Engineer: The target is a DUF3077 domain-containing protein from Pseudomonas resinovorans NBRC 106553.

Target sequence: MHHPPFIPAHHPATLRPLPYPAQPHGDVLFLNPHASAANLFDTAQQRMAALGDLLHCLENSSSHSLLPEETARVAAALGLLLAEARVLFEAAYERAREEAQANDCHRP

Starting minibinder: MDEFEYLFKFFDLAEKLLKPVKPGNHEELREKLEEFKKEVENTSNPPFKRFMKSLIKFVLKVLSQ

Folding the sequences together gives this model.
Amino acid sequence: MHHPPFIPAHHPATLRPLPYPAQPHGDVLFLNPHASAANLFDTAQQRMAALGDLLHCLENSSSHSLLPEETARVAAALGLLLAEARVLFEAAYERAREEAQANDCHRP
Amino acid sequence: MDEFEYLFKFFDLAEKLLKPVKPGNHEELREKLEEFKKEVENTSNPPFKRFMKSLIKFVLKVLSQ
Repeated sequence: MHHPPFIPAHHPATLRPLPYPAQPHGDVLFLNPHASAANLFDTAQQRMAALGDLLHCLENSSSHSLLPEETARVAAALGLLLAEARVLFEAAYERAREEAQANDCHRP
Repeated sequence: MDEFEYLFKFFDLAEKLLKPVKPGNHEELREKLEEFKKEVENTSNPPFKRFMKSLIKFVLKVLSQ
């Protein structure tokens, strides 16, 4: 039997790269499979807060105009934050369901 | 509709709105903006509605150039 390919020892089944946004330079970012639903939710909320703060800054920067290239770059940055928040919320939702199912075995 | 269904619907709509934002693509952006505005009217969740309105303001700024 030949050796299996690299499988990180921390999670013996599999490690999954972030499903999106796309990683055009290869799989660099991975979701921690041991993160709690609460931690995933809080991290996702931090992304939403950053997104909201950027939008607020853009609304209040009336003395500055954006060049067309700058608007595309800003939209791309907003899109990245949005995509990461979505991935984290999806993971948090799935994790919360798993935690709720486990808790049903121990609830009155 | 529960909070999680609104959340995922919001992400889908916001991603579709932001995707066509690029130089010289105002016609497609206007079409997506009008679709997005209709969904804001159908959104009963106040925090998401406020956030959606902030996105509209950004896109309007893009279209004003």

The structures and binding outcomes here are computed rather than measured, so experiments could show something different.

What does Gln65Tyr do at the binder's C-terminus?

Analyst: It comes out behind the starting design in the prediction. Gln65 hydrogen-bonds to the target's Thr71, whereas tyrosine finds no lasting partner. The flexible amide probably reaches that hydroxyl more easily than a rigid ring can.

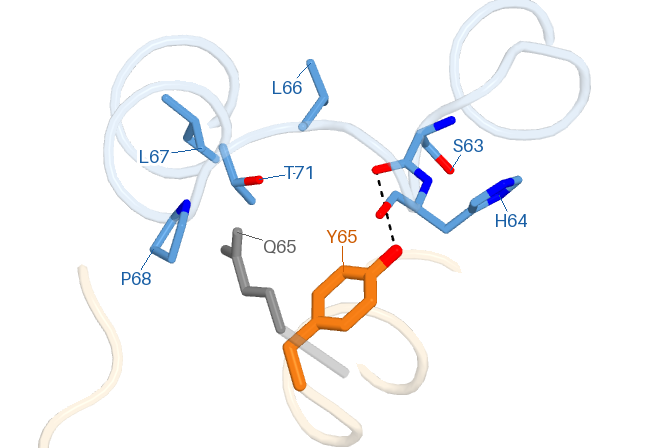
Gln65Tyr near the target's Leu66, Pro68 and Thr71, with the old side chain gray, the new one orange and target residues blue. Here and below, any dashes link polar atoms that lie close in one sampled model; the text goes by what most predictions agree on, which may be fewer bonds.

Engineer: What about Phe8Leu, Leu18Gln and Phe58Leu together?

Analyst: This mutant comes out far behind, with no reliable placement predicted on the target. In the starting design, Phe8 rests on the target's Phe89 and Glu90, Leu18 on its Leu78, and Phe58 on its Leu55, Leu58, Val74, Ala75 and Leu78. Shrinking both rings and making a leucine polar plausibly removes too much hydrophobic packing, though no substitution can be singled out.

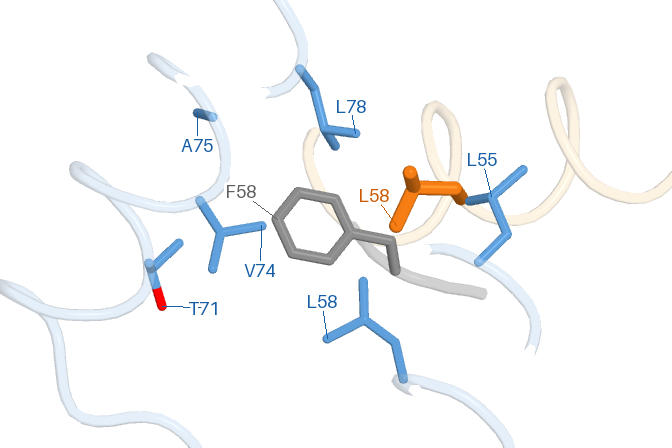
Phe58Leu beside the target's Leu55, Leu58, Val74, Ala75 and Leu78.

Engineer: How does Phe11Leu with Leu55Ala fare?

Analyst: The prediction puts it far behind, and its docking is uncertain. The binder's Phe11 lies against the target's Met48, Leu82, Ala85, Arg86 and Phe89, while the binder's Leu55 meets the target's own Leu55. Both substitutions remove nonpolar bulk, and this mutant cannot tell us which matters more.

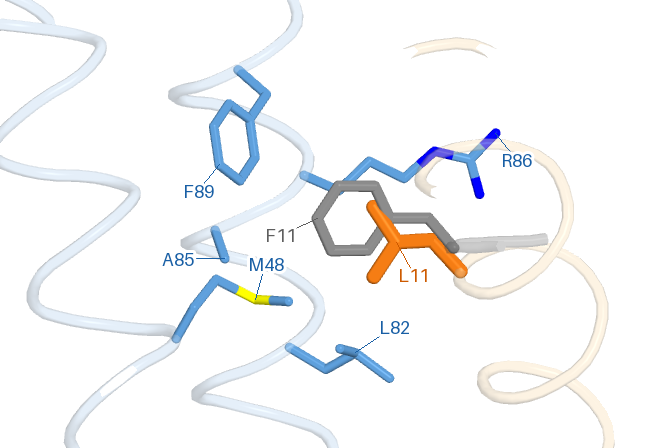
Phe11Leu among the target's Met48, Leu82, Ala85, Arg86 and Phe89.

Engineer: And Phe48Tyr, in the binder loop before helix 3?

Analyst: That comes out ahead in the prediction and becomes the running best. Phenylalanine has no steady contact here, but tyrosine hydrogen-bonds to the target's Gln45 and packs against its Met48 and Phe89. The added hydroxyl likely anchors the ring at the edge of that hydrophobic patch. Packing shifts elsewhere too: the binder's Phe51 gains the target's Leu82, while the binder's Ala14 loses it.

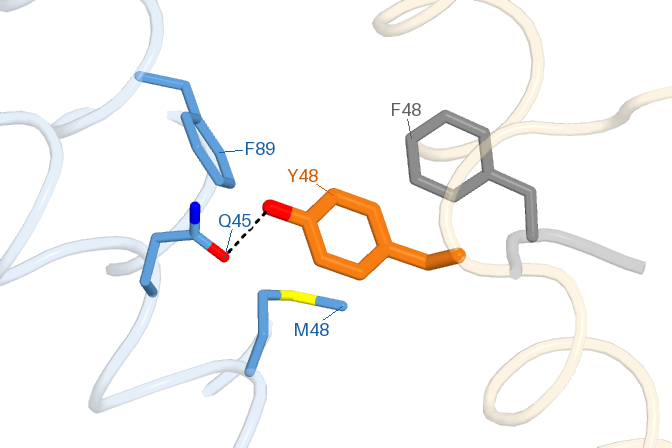
Phe48Tyr with the target's Gln45, Met48 and Phe89.

Engineer: Keeping that as the base, what happens with Asp12Asn and Tyr48Ser?

Analyst: The pair comes out far behind the running best. Binder position 12, in helix 1, only grazes the target's Arg86 either way, although asparagine gives up a complementary charge. Serine loses both the bond to the target's Gln45 and the ring's packing. A hydroxyl on so short a side chain apparently cannot reach, which makes Tyr48Ser the likelier cause.

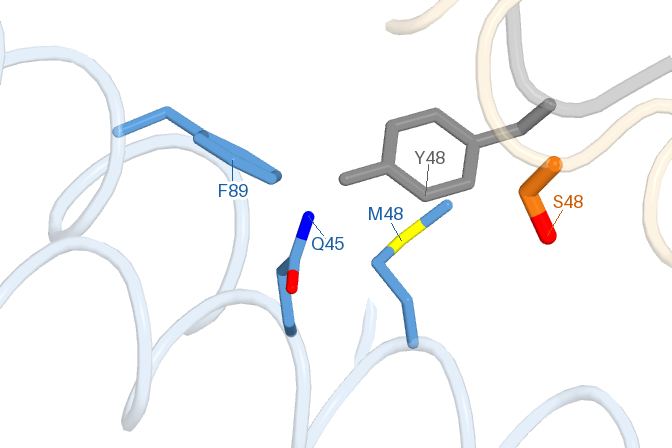
Tyr48Ser facing the target's Gln45, Met48 and Phe89.

Engineer: What does Met1Lys do at the binder's N-terminus?

Analyst: It comes out behind in the prediction. Neither side chain stays in touch with the target, so the contacts leave this result unexplained.

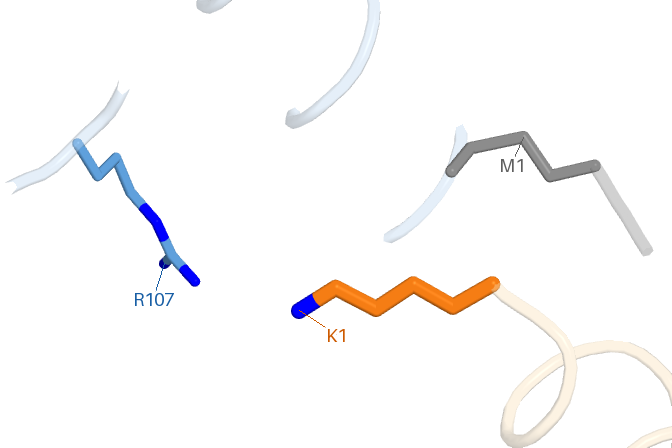
Met1Lys near the target's Arg107, with the old binder laid onto the new pose.

Engineer: How about Leu7Met, Phe8Tyr and Phe11Trp, all in helix 1?

Analyst: Far behind is where this mutant comes out, and the model cannot settle on a bound arrangement. The original residues all pack around the target's Phe89, with Phe11 also reaching its Met48, Leu82 and Arg86. Larger rings and a longer chain may crowd that shared surface, but their effects cannot be separated.

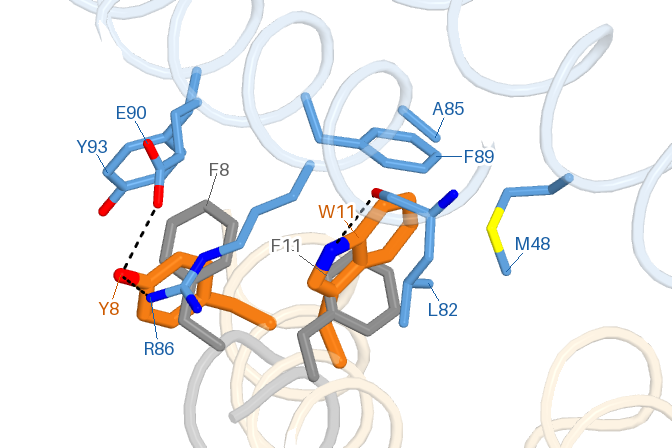
Phe11Trp and Phe8Tyr beside the target's Met48, Leu82, Arg86, Phe89, Glu90 and Tyr93.

Engineer: And Arg50Asn, in helix 3?

Analyst: It comes out about level with the running best, so Arg50 stays. Neither residue holds a contact with the target in this design, which fits the lack of change.

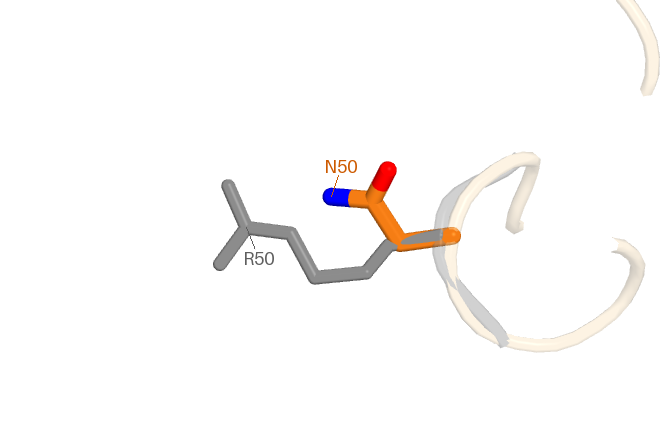
Arg50Asn, with no target residue close enough to be drawn.

Engineer: What about combining Phe4Trp, Phe11Leu and Lys61Arg?

Analyst: The combination comes out ahead in the prediction, and all three substitutions join the running best. Where Phe4 rests only on the target's Tyr93, the broader tryptophan also covers its Phe41, Phe89 and Ala92. Leu11 keeps the target's Met48, Arg86 and Phe89 but lets go of Leu82. Arg61, like lysine, hydrogen-bonds to the backbone of the target's Leu58. Meanwhile the binder's Val21 and Pro23 lose their contacts.

The wider aromatic packing is a plausible source of the gain, though nothing isolates it. Since leucine is acceptable at position 11 here, suspicion for the earlier Phe11Leu and Leu55Ala result shifts toward Leu55Ala.

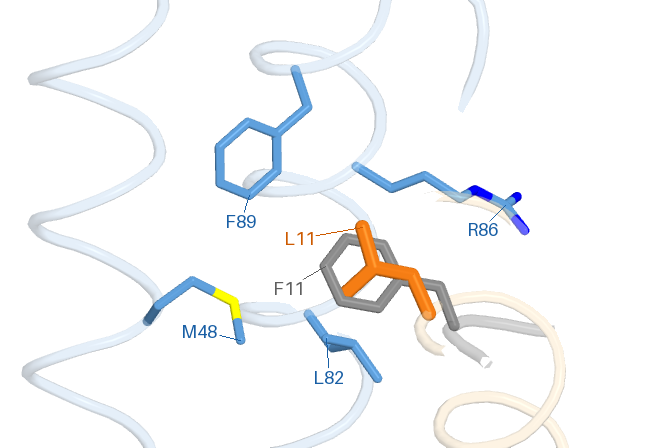
Phe11Leu next to the target's Met48, Leu82, Arg86 and Phe89.

Engineer: From there, what do Ala14Leu, Arg50Tyr and Arg61Lys do?

Analyst: They come out far behind in the prediction. Leu14 packs on the target's Leu82, which alanine only brushes, and Tyr50 packs and hydrogen-bonds with its His56, where arginine merely skims Asp53. However, Lys61 loses the backbone bond to the target's Leu58, and the binder's Trp4 and Leu18 slip off the target's Phe89 and Ala75, respectively. Lysine makes that bond in earlier designs, so the added bulk may be shifting the whole binder.

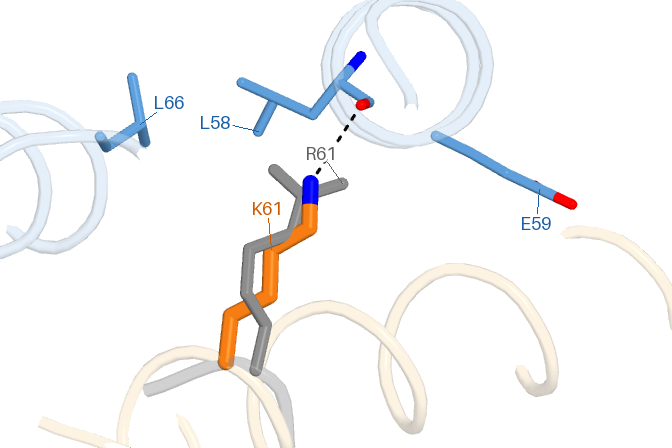
Arg61Lys near the target's Leu58, Glu59 and Leu66.

Engineer: How does Phe10Met with Ser54Gly compare?

Analyst: This mutant comes out ahead, and both substitutions are carried forward. Binder position 10 has no steady target contact before or after. Ser54 packs on the target's Leu55 and hydrogen-bonds to its Glu59, while glycine retains only a light touch on Leu55. Yet the binder's Arg50 now settles against the target's Gly52, Asp53 and His56. Removing the serine side chain may let helix 3 sit closer, despite glycine's usual cost to a helix, but Met10 could also contribute.

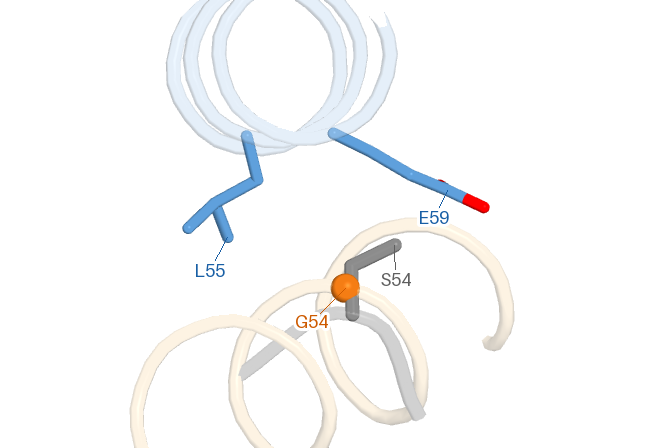
Ser54Gly opposite the target's Leu55 and Glu59.

Engineer: What happens with Leu18Ala, Arg61Gln and Val62Asn?

Analyst: The prediction leaves them far behind the running best. Leu18 covers the target's Ala75, Leu78 and Gly79, a patch that alanine hardly reaches. Arg61 bonds to the backbone at the target's Leu58 and His64 and leans on its Ser62, all of which glutamine gives up. Asn62 still meets the target's Thr71, as valine does. Farther away, the binder's Tyr48 loses the target's Gln45. Several supports weaken at once, so the cost cannot be assigned to one.

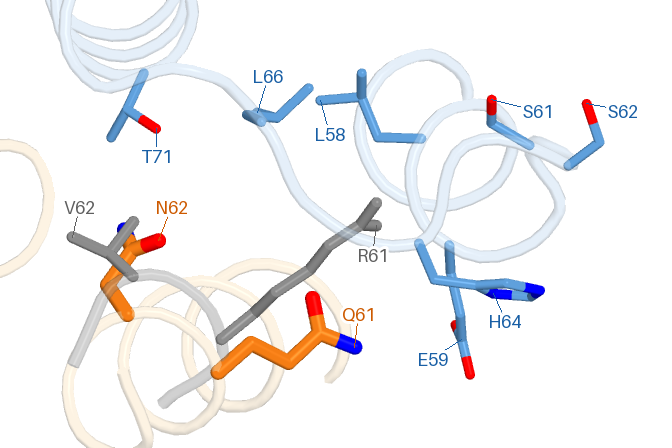
Arg61Gln and Val62Asn near the target's Leu58, Ser62, His64 and Thr71.

Engineer: And Leu7Ile on its own?

Analyst: It comes out roughly even in the prediction, and Leu7 stays. Isoleucine keeps the target's Phe89 and adds its Phe41, while the binder's Arg50 loses the target's Gly52. Either branched hydrophobic side chain seems to suit these rings.

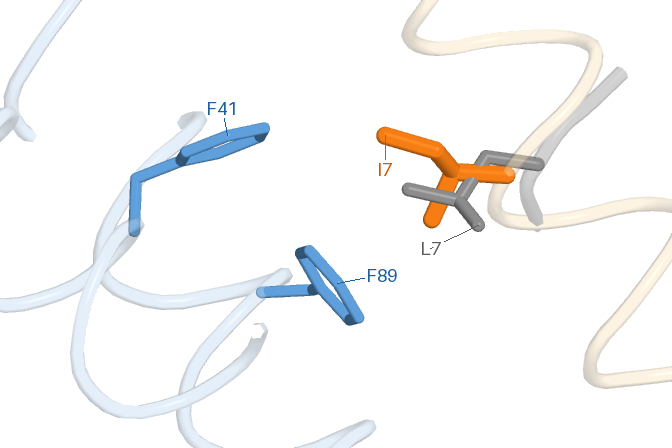
Leu7Ile beside the target's Phe41 and Phe89.

Engineer: What about Leu18Phe with Arg61Thr?

Analyst: Neither ahead nor behind to any real degree, so the running best is unchanged. Phe18 keeps leucine's contacts and extends to the target's Leu82, while Thr61 gives up arginine's backbone bonds and makes no steady contact. Better packing might offset the lost bonds, or both changes might matter little. Either way, Arg61 is dispensable in this combination.

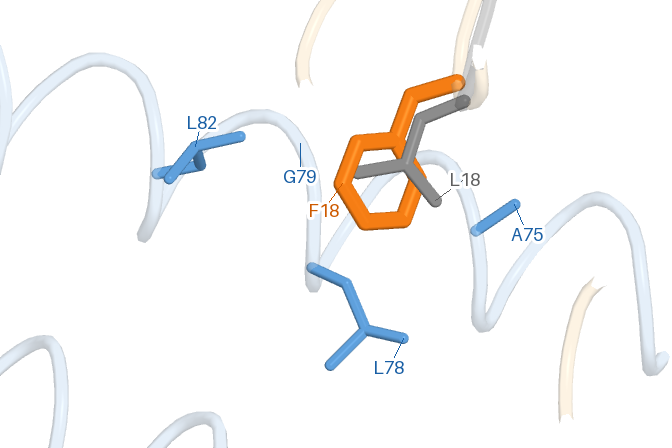
Leu18Phe against the target's Ala75, Leu78, Gly79 and Leu82.

Engineer: How do Leu18Met and Leu55Ala fare?

Analyst: Together they come out far behind in the prediction. Met18 holds the target's Leu78 but loses its Ala75 and Gly79. Binder position 55 only brushes the target's Leu55, whether as leucine or alanine. The binder's Trp4 also leaves the target's Phe89, and Tyr48 leaves its Gln45, suggesting a disturbance well beyond the substituted sites.

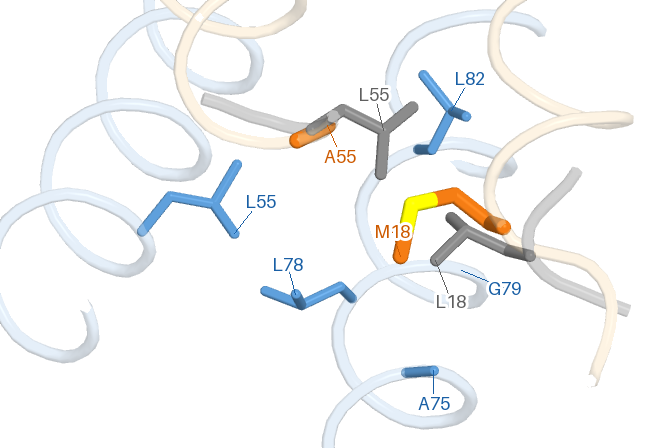
Leu18Met and Leu55Ala with the target's Leu55, Ala75, Leu78, Gly79 and Leu82.

Engineer: What does Phe58Ala do?

Analyst: It comes out far behind the running best. The binder's Phe58 fills the space among the target's Leu55, Leu58, Val74, Ala75 and Leu78, whereas alanine scarcely reaches Leu55. The bond from the binder's Tyr48 to the target's Gln45 disappears too. With only one substitution, this is good evidence that the hydrophobic pocket needs a large occupant.

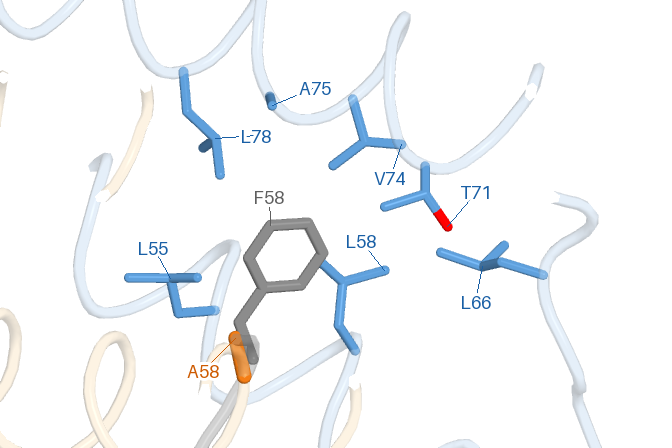
Phe58Ala among the target's Leu55, Leu58, Val74, Ala75 and Leu78.

Engineer: And Leu55Ala by itself?

Analyst: Even alone, it comes out far behind in the prediction. Both side chains make only glancing contact with the target's Leu55, so direct packing does not explain it. Instead, the binder's Trp4, Leu18 and Tyr48 lose their respective links to the target's Phe89, Ala75 and Gln45. I infer that the leucine supports the binder's own core and keeps its helices aligned. That could also account for both earlier mutants containing Leu55Ala.

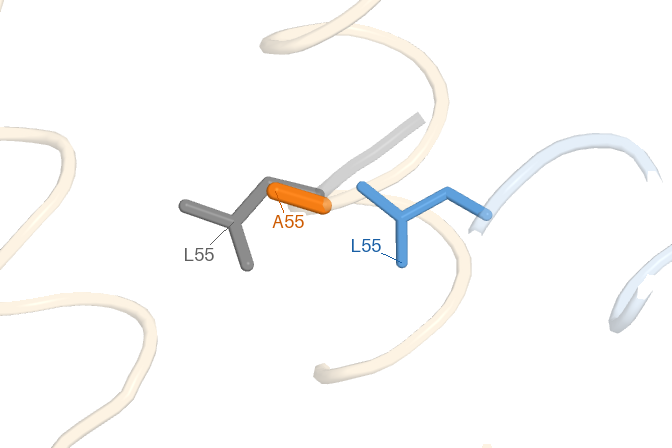
Leu55Ala on the binder, facing the target's Leu55.

Engineer: What about Leu7Phe, Val21Ile and Phe51Trp?

Analyst: This mutant comes out far behind. Phe7 packs on the target's Phe89 as leucine does, and Ile21 gains its Ala75, which valine no longer holds. Trp51 keeps the target's Met48 and Leu51 but loses phenylalanine's contacts with its Leu55 and Leu82. The binder's Tyr48 also comes off the target's Met48 and Phe89. Tryptophan may be too bulky here, though Phe7 could be adding to the crowding.

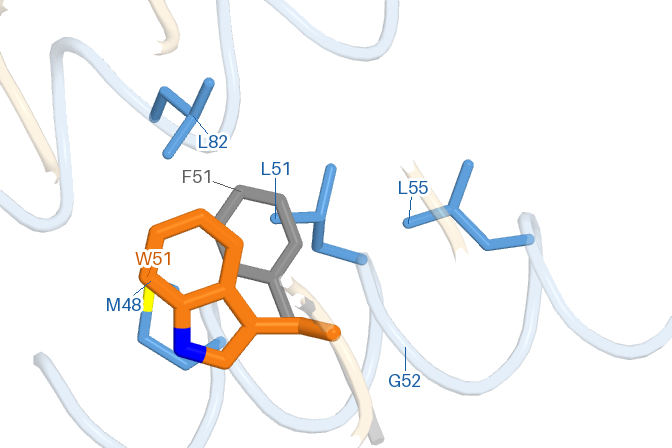
Phe51Trp near the target's Met48, Leu51, Gly52, Leu55 and Leu82.

Engineer: Which design is best overall?

Analyst: The one carrying Phe4Trp, Phe10Met, Phe11Leu, Phe48Tyr, Ser54Gly and Lys61Arg. It comes out far ahead of the start in the prediction, with a confidently modelled interface.

Its sequence: MDEWEYLFKMLDLAEKLLKPVKPGNHEELREKLEEFKKEVENTSNPPYKRFMKGLIKFVLRVLSQ

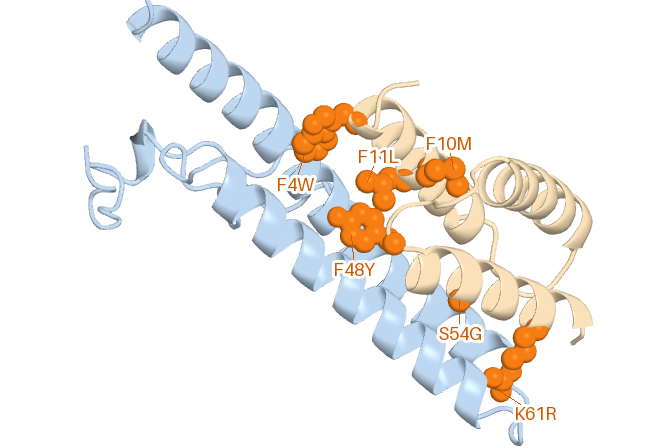
The final complex, with the target pale blue, the binder pale orange and side chains that differ from the start as orange spheres.

Engineer: So what does this target want from a binder?

Analyst: The predictions favor well-fitted hydrophobic side chains along the target's helices. On binder helix 1, Trp4, Leu7, Phe8 and Leu11 surround the target's Phe89, and Leu18 covers its Ala75, Leu78 and Gly79. Isoleucine serves at position 7, and phenylalanine appears acceptable at 18. On helix 3, Phe51 spans the target's Met48, Leu51, Leu55 and Leu82, while position 58 needs a large hydrophobic group such as phenylalanine. Binder position 48 favors tyrosine, which both packs and bonds to the target's Gln45.

Charged binder residues line the edges in the model: Asp12 and Glu15 pair with the target's Arg86, Arg50 with its Asp53, and Lys57 with its Glu59, though their individual worth is not established. Gln65 is preferred to tyrosine, and glycine at 54 may allow a closer fit.

The predictions argue against alanine at binder positions 55 and 58. Less certainly, since these changes come only in combinations, they disfavor small or polar residues at 18, serine at 48, and tryptophan at 11 or 51. Extra bulk is best avoided wherever a new contact would displace the packing around it.